User: What is the target, and where does the nanobody sit on it? These are the sequences.

Target: MIAAIPKNAREEIRVSVDDFQGHRLCNVRVWYREGEEFRPGKQGIALRLDLLPQLMTALQGAAKEGGEA

Starting nanobody: EVQLVESGGGLVQPGGSLRLSCVGSGRFYSLLYVGWYRQAPGQEPEFLARITIVDTTTYADSVKGRFTISRDLAKSTVYLQMDYLKPEDTAVYYCNAREIGSREDAWGQGTQVTVSS

Structure prediction before any mutation:
């Protein structure tokens, strides 16, 4: 797990990288509290790790939101 | 915890076809991959095919061109289409999967495939 970002009292957004059998994937997913543990939720995205730079660029654009350079 | 159930095995003549199903219960949407293995008596388990959460597929050389893996998310099912079956394909076929955040694979109970005249 790379990061866990609190979303609300019962949920958090987790960023993880899974490397298995020649595959490298990034998962960005809501995890929900069930009893004393968190479980992966239905809301999220998996992508090949080599696509991550393009997503980061787009997210940086979204974070700048309407500003003039 | 995801649970896996295989079906579709049986007796088939050489040159015939079978389609195996691996139905997942629980959080199917969070499986990093689902794969198929087979094991004949006295042999080590043999990897056959795998499909990932992003639909990338991998095949063992021994079955490439004859077996096809696919998935249907709406039905929480992974399929193994097996064509041009040979007596040496006789084995118990197992599906497995790994859920995100898990360190171990989950395995089904297996389904017997017998290729004989």
């Amino acid at each position: 797990m790379i990061a866990a970002i609190p979303k609300n009292a019962r949920e958090e957004i987790r960023v993880s990288v899974d490397d298995f059998q020649g595959h490298r994937l990034c998962n960005v997913r809501v995890w929900y509290r069930e009893g004393e543990e968190f479980r992966p939720g239905k809301q999220g995205i998996a992508l090949r790790l080599d696509l991550l730079p393009q997503l980061m660029t787009a997210l940086q654009g979204a974070a700048k939101e309407g500003g003039e350079a | 915890e995801v649970q896996l159930v295989e079906s579709g095995g049986g007796l088939v003549q050489p040159g015939g076809s079978l389609r195996l199903s691996c139905v997942g219960s629980g959080r199917f949407y969070s499986l990093l991959y689902v794969g198929w293995y087979r094991q004949a008596p006295g042999q080590e388990p043999e990897f056959l095919a795998r499909i990932t959460i992003v639909d990338t597929t991998t095949y063992a050389d021994s079955v490439k061109g004859r077996f096809t893996i696919s998935r249907d998310l709406a039905k929480s099912t992974v399929y193994l289409q097996m064509d041009y079956l040979k007596p040496e394909d006789t084995a118990v076929y197992y599906c497995n999967a790994r859920e995100i955040g898990s360190r171990e694979d989950a395995w089904g109970q297996g389904t017997q495939v017998t290729v004989s005249s």

Model: The target is a Rhodobacterales protein containing a transcriptional coactivator p15 (PC4) C-terminal domain. The site lies mostly on strands. The binder's CDR2 loop covers target F20, Q21, H23, L25 and A46, while CDR1 and CDR3 converge around target P40. Numbering runs sequentially along each chain, with no antibody scheme. All structures and binding outcomes here are computed rather than measured.

User: What does the binder edit I53->L + D55->L + E99->R do?

Model: I53 rests on target A46 and E99 on target P40, while D55 has no steady partner. This candidate comes out far behind the start in the prediction. It has no reliable pose to explain why, and no edit can be singled out. The start remains the parent sequence, the best so far, on which edits are made.

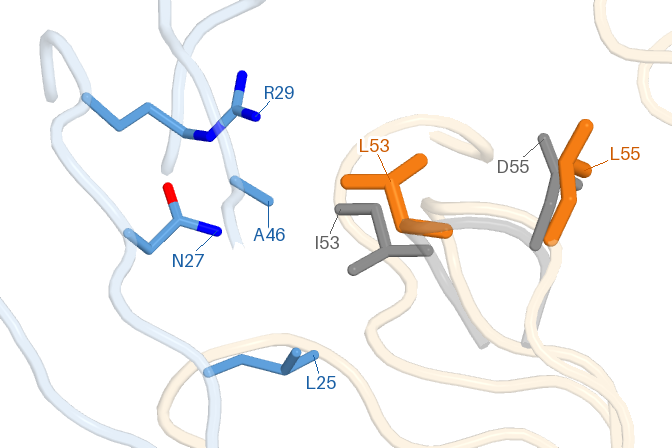
I53->L + D55->L, laid onto the parent's pose near target L25, N27, R29 and A46, with old side chains gray, new ones orange and target residues blue. Each close-up shows one of several predicted models, with close polar atoms joined by dashes; the discussion ignores those that don't recur across predictions.

User: What about R27->V?

Model: R27, in CDR1, lies against target R39 and P40, bringing two positive charges close together. The prediction puts valine behind, with an uncertain placement. The long arginine's packing may be worth more than the repulsion costs.

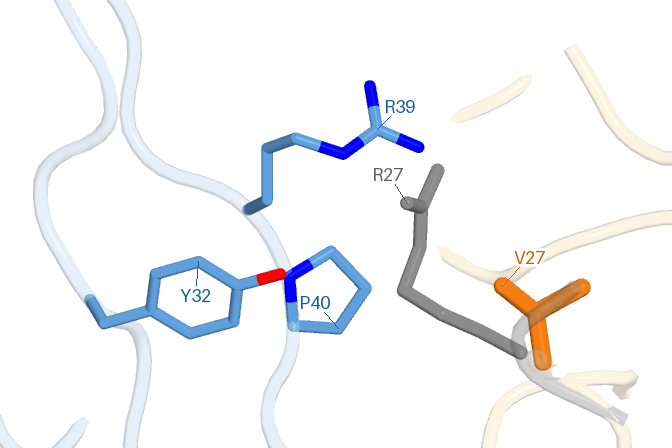
R27->V near target Y32, R39 and P40.

User: And L32->R?

Model: L32, in CDR1, touches target D18 and F20. This candidate comes out far behind in the prediction and finds no dependable pose. Although arginine could in principle pair with aspartate, the spot beside target F20 probably suits a compact, nonpolar side chain.

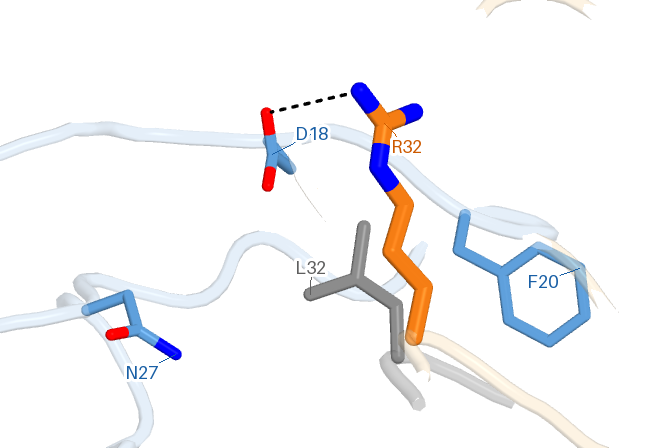
L32->R near target D18, F20 and N27.

User: How does I53->M fare?

Model: I53, in CDR2, contacts only target A46. Methionine comes out ahead in the prediction and enters the parent sequence. It keeps that contact and reaches target N27, while binder T58 gains a hydrogen bond to target H23. A longer, unbranched side chain likely fits across the strands better.

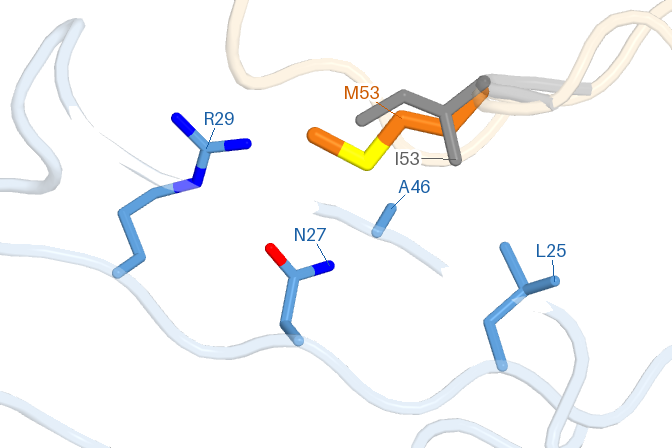
I53->M near target L25, N27, R29 and A46.

User: What happens with M53->L + E99->A + I100->V?

Model: M53 meets target N27 and A46. In CDR3, E99 touches target P40, and I100 sits against target N27, W31 and P40. The candidate falls far behind in the prediction, without a trustworthy pose. Shortening all three side chains may remove too much packing, but their effects cannot be separated.

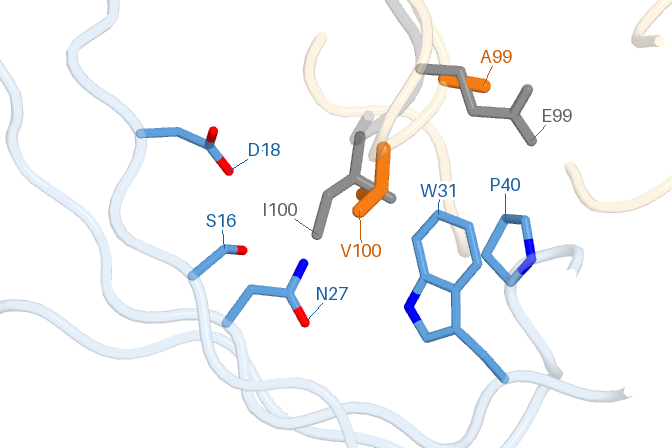
E99->A + I100->V near target S16, D18, N27, W31 and P40.

User: What does R27->V do with M53 in place?

Model: R27 still leans on target R39 and P40. Valine again comes out behind in the prediction. It only grazes target R39, which now forms a salt bridge with binder E99, and binder Y29 loses its hydrogen bond to the target P40 backbone. The new charge pair apparently fails to repay those losses.

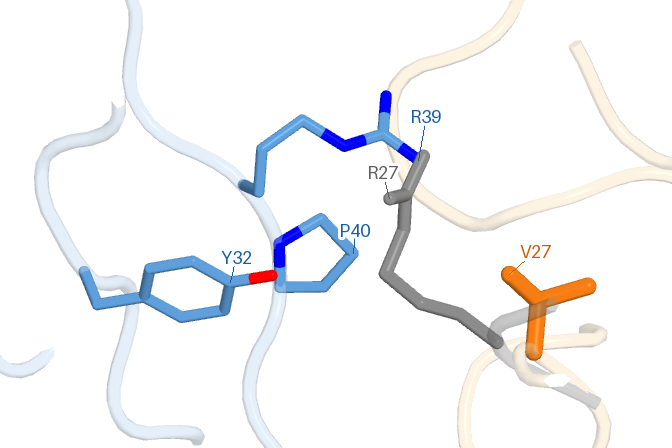
R27->V beside target Y32, R39 and P40.

User: How about R27->L + T56->N + E99->F?

Model: R27 contacts target R39 and P40, T56 in CDR2 contacts target H23, and E99 contacts target P40. In the prediction this combination lands far behind, and its placement is unresolved. Disturbing two neighbors of target P40 could be responsible, though no edit is isolated.

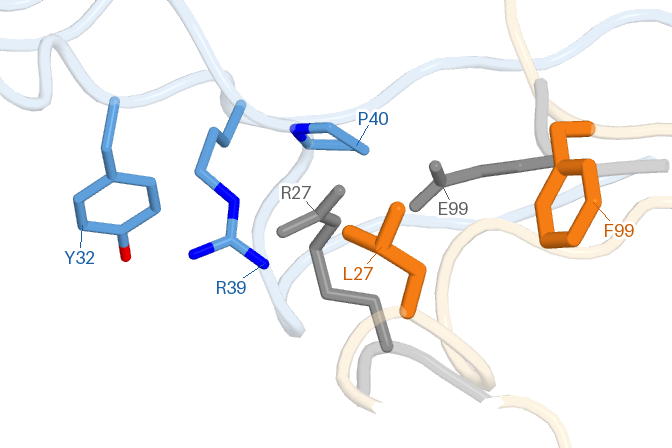
R27->L + E99->F near target Y32, R39 and P40.

User: And T58->Q?

Model: T58, in CDR2, hydrogen bonds to target H23. The candidate comes out about level in the prediction, so the parent sequence stays. Glutamine just brushes target Q21 and H23, which suggests that the threonine's hydrogen bond is dispensable here.

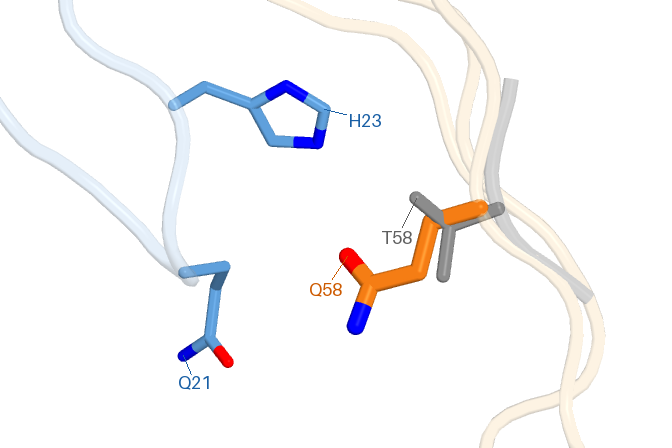
T58->Q near target Q21 and H23.

User: What about D55->L + T56->D + T58->Q?

Model: In this stretch of CDR2, D55 has no lasting contact, T56 rests on target H23, and T58 hydrogen bonds to it. Together the edits come out ahead in the prediction, and all three join the parent sequence. L55 still lacks a steady partner, D56 lightly touches target H23 and R48, and Q58 hydrogen bonds to target H23. Moving the negative charge toward target R48 may help. Since T58->Q alone is level, the gain seems to need at least one of the other edits.

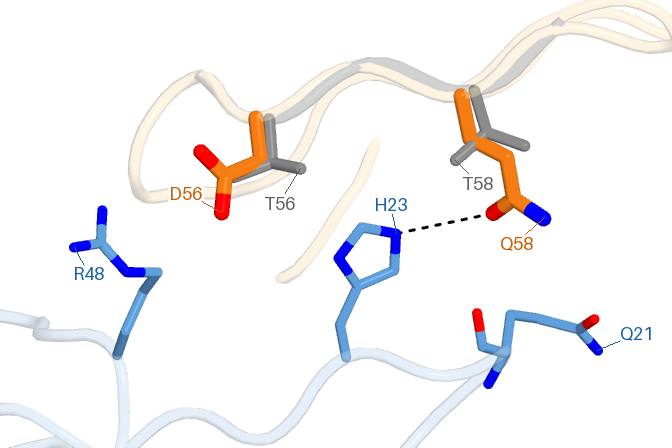
T56->D + T58->Q near target Q21, H23 and R48.

User: What does Y29->V do?

Model: Y29, in CDR1, hydrogen bonds to the backbone of target P40 and lies along target G41 and K42. The prediction leaves valine far behind, with no settled pose. It lacks tyrosine's ring, reach and hydroxyl, so it probably cannot hold this target loop.

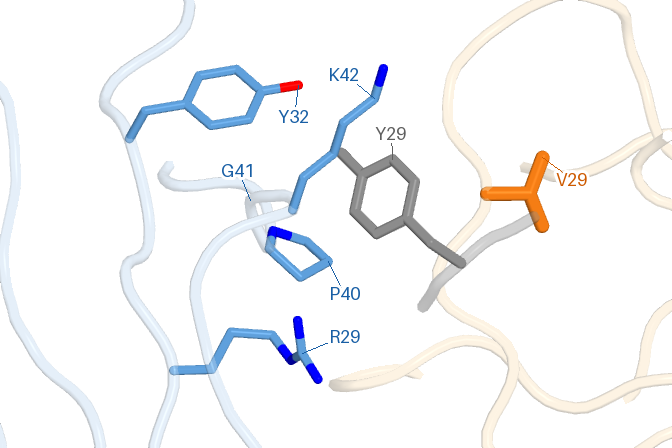
Y29->V, laid onto the parent's pose near target R29, Y32, P40, G41 and K42.

User: And S30->L + T52->S + D56->W?

Model: S30, in CDR1, touches target P40. In CDR2, T52 meets target F20 and H23, and D56 skims target H23 and R48. This candidate comes out far behind in the prediction and cannot be placed reliably. The bulk of leucine or tryptophan might crowd the interface, but the cause stays open.

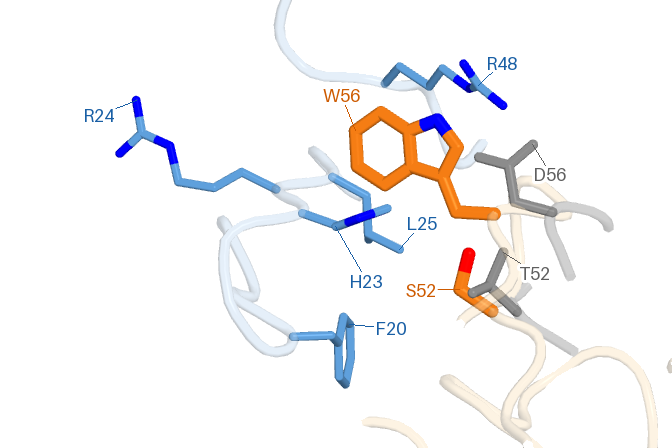
T52->S + D56->W near target F20, H23, R24, L25 and R48.

User: How does R50->L fare?

Model: R50, in CDR2, lies against target Q21, though the hydrogen bond it makes there in the starting design is absent in the parent sequence. Leucine comes out ahead in the prediction and is carried forward. It contacts both target Q21 and H23. A medium-sized nonpolar side chain likely fits against them without the cost of partly burying a charge.

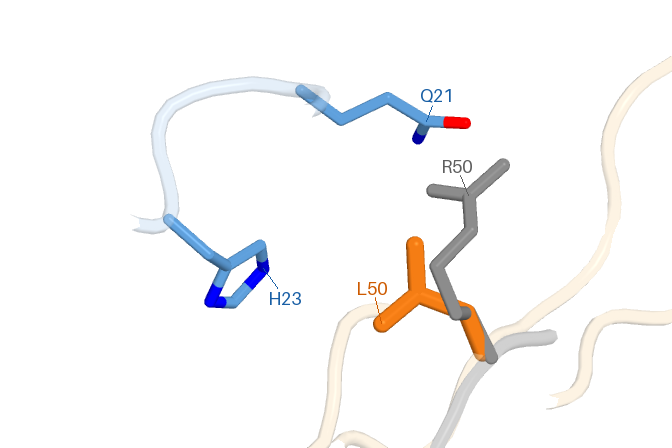
R50->L near target Q21 and H23.

User: What about the reversal M53->I?

Model: M53 spans target N27 and A46. Isoleucine comes out behind in the prediction. It retains only target A46, and binder I100 loses its contact with target P40. This agrees with the earlier comparison and supports the idea that methionine's reach matters.

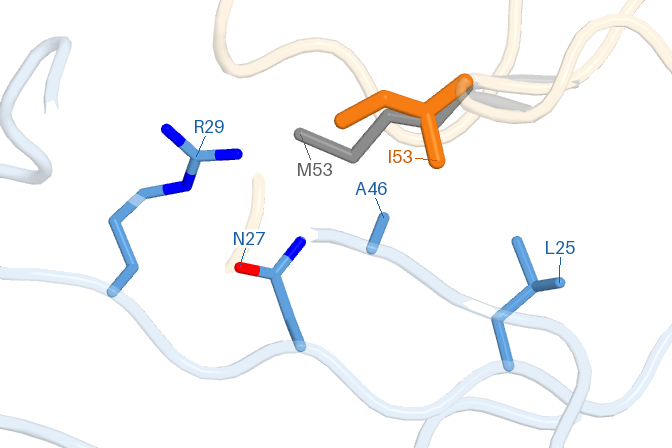
M53->I near target L25, N27, R29 and A46.

User: And Y33->L?

Model: Y33, in CDR1, sits against target F20. The prediction places this candidate far behind. Leucine still touches target F20, but binder L50 loses target Q21, and binder I100 loses target N27 and P40. The aromatic ring may set the angle at which the other loops meet the target.

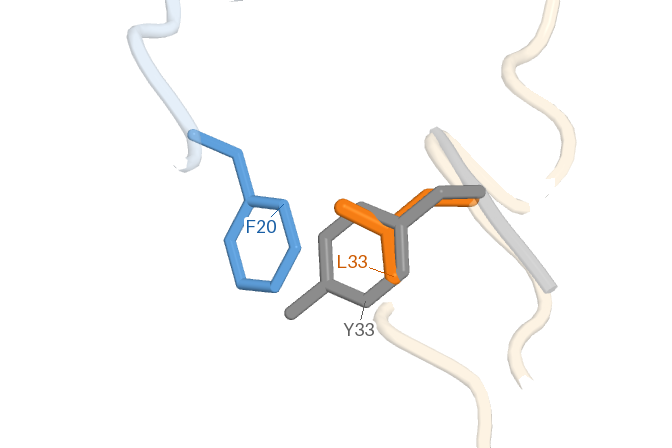
Y33->L beside target F20.

User: What does T52->S do by itself?

Model: T52 contacts target F20 and H23. Serine comes out roughly even in the prediction, and the parent sequence keeps threonine. S52 holds only target F20, binder L32 loses that same residue, and binder F47 picks up target Q21. Threonine's methyl group seems optional, which points toward the other edits in the earlier S30->L + T52->S + D56->W, although the parent sequence differs.

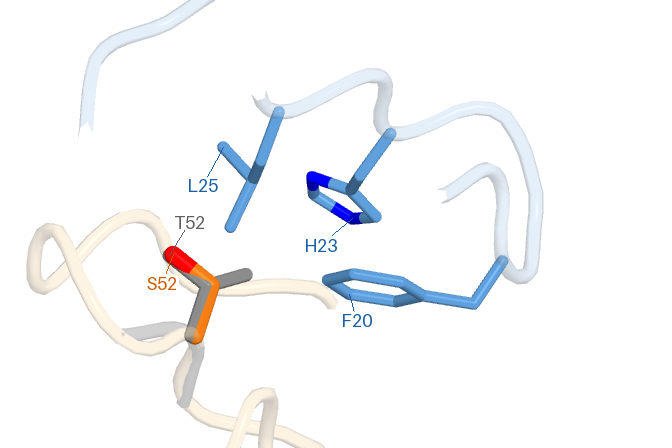
T52->S near target F20, H23 and L25.

User: How about L50->W?

Model: L50 rests on target Q21 and H23. Tryptophan ends up far behind in the prediction. It keeps both contacts and adds target F20, so the contacts alone do not explain the result. Its large ring may strain the fit.

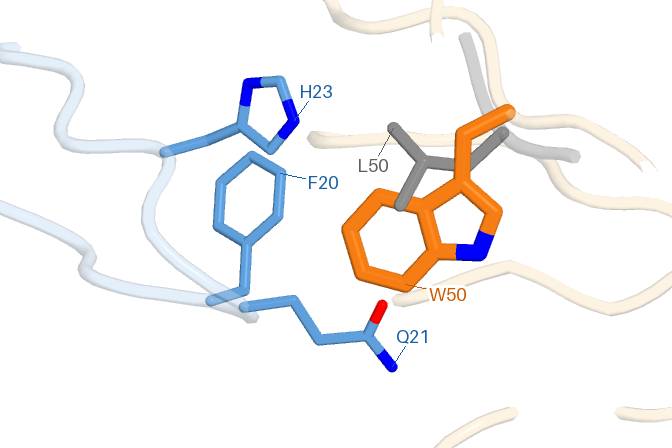
L50->W near target F20, Q21 and H23.

User: What happens with E99->D?

Model: E99, in CDR3, lies against target P40. Aspartate comes out far behind in the prediction, with no convincing pose. The charge is unchanged and the side chain is one carbon shorter, so reach or an effect on loop shape probably matters here.

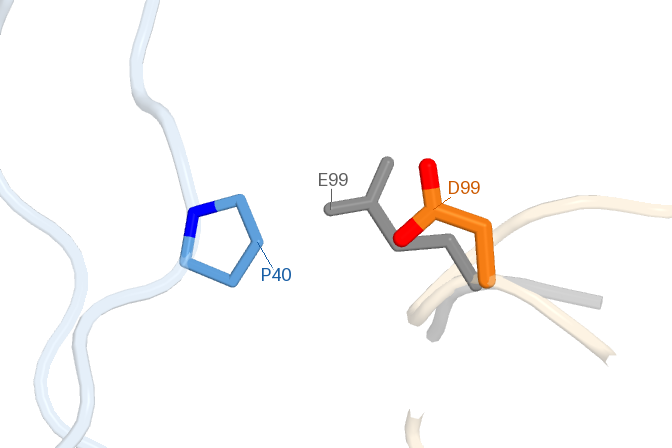
E99->D beside target P40.

User: And L50->K?

Model: L50 touches target Q21 and H23. In the prediction, lysine comes out far behind. It hydrogen bonds to target Q21 but gives up leucine's packing. Taken with arginine's result, this suggests that a long, positive side chain suits the spot poorly, even when it finds a hydrogen bond.

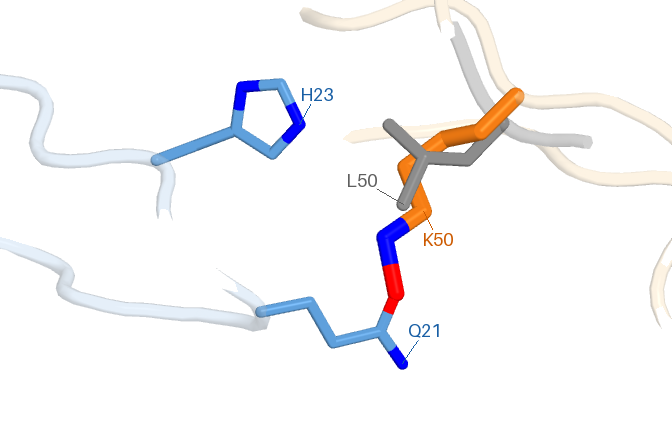
L50->K near target Q21 and H23.

User: Which design is best overall?

Model: The best carries R50->L + I53->M + D55->L + T56->D + T58->Q, all in CDR2. It comes out far ahead of the start in the prediction, with a confidently modelled interface.

Final nanobody: EVQLVESGGGLVQPGGSLRLSCVGSGRFYSLLYVGWYRQAPGQEPEFLALITMVLDTQYADSVKGRFTISRDLAKSTVYLQMDYLKPEDTAVYYCNAREIGSREDAWGQGTQVTVSS

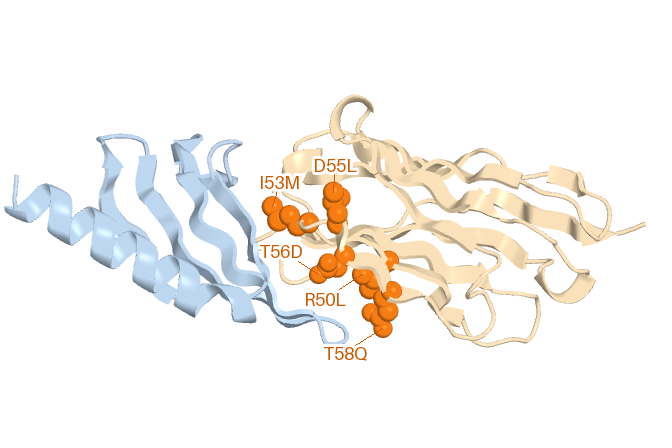
The whole final complex, with the target pale blue, the binder pale orange and the side chains that differ from the start as orange spheres.

User: What does this target want from a binder?

Model: The predictions favor nonpolar side chains of the right size in CDR2: leucine at binder position 50 against target Q21 and H23, and methionine at 53 reaching target N27 and A46. Position 52 accepts threonine or serine. Binder L55, D56 and Q58 are favored as a group, with Q58 hydrogen bonding to target H23. Binder V54 covers target L25, A46 and L47, and framework Y37 hydrogen bonds to target Q21, though no edit tests either.

Beside target F20, the predictions favor keeping the binder's nonpolar L32 and aromatic Y33. Around target P40, they favor the binder's long R27, the ring and hydrogen bond of Y29, and the full length of E99. Binder S30 and I100 also pack there, but are changed only in combinations.

The edits to avoid, by these predictions, are those that shrink binder positions 27, 29, 33 or 99, put arginine at 32, or put a positive charge or tryptophan at 50. An added contact, hydrogen bond or salt bridge does not by itself improve predicted binding, and the fit of each side chain appears to matter more.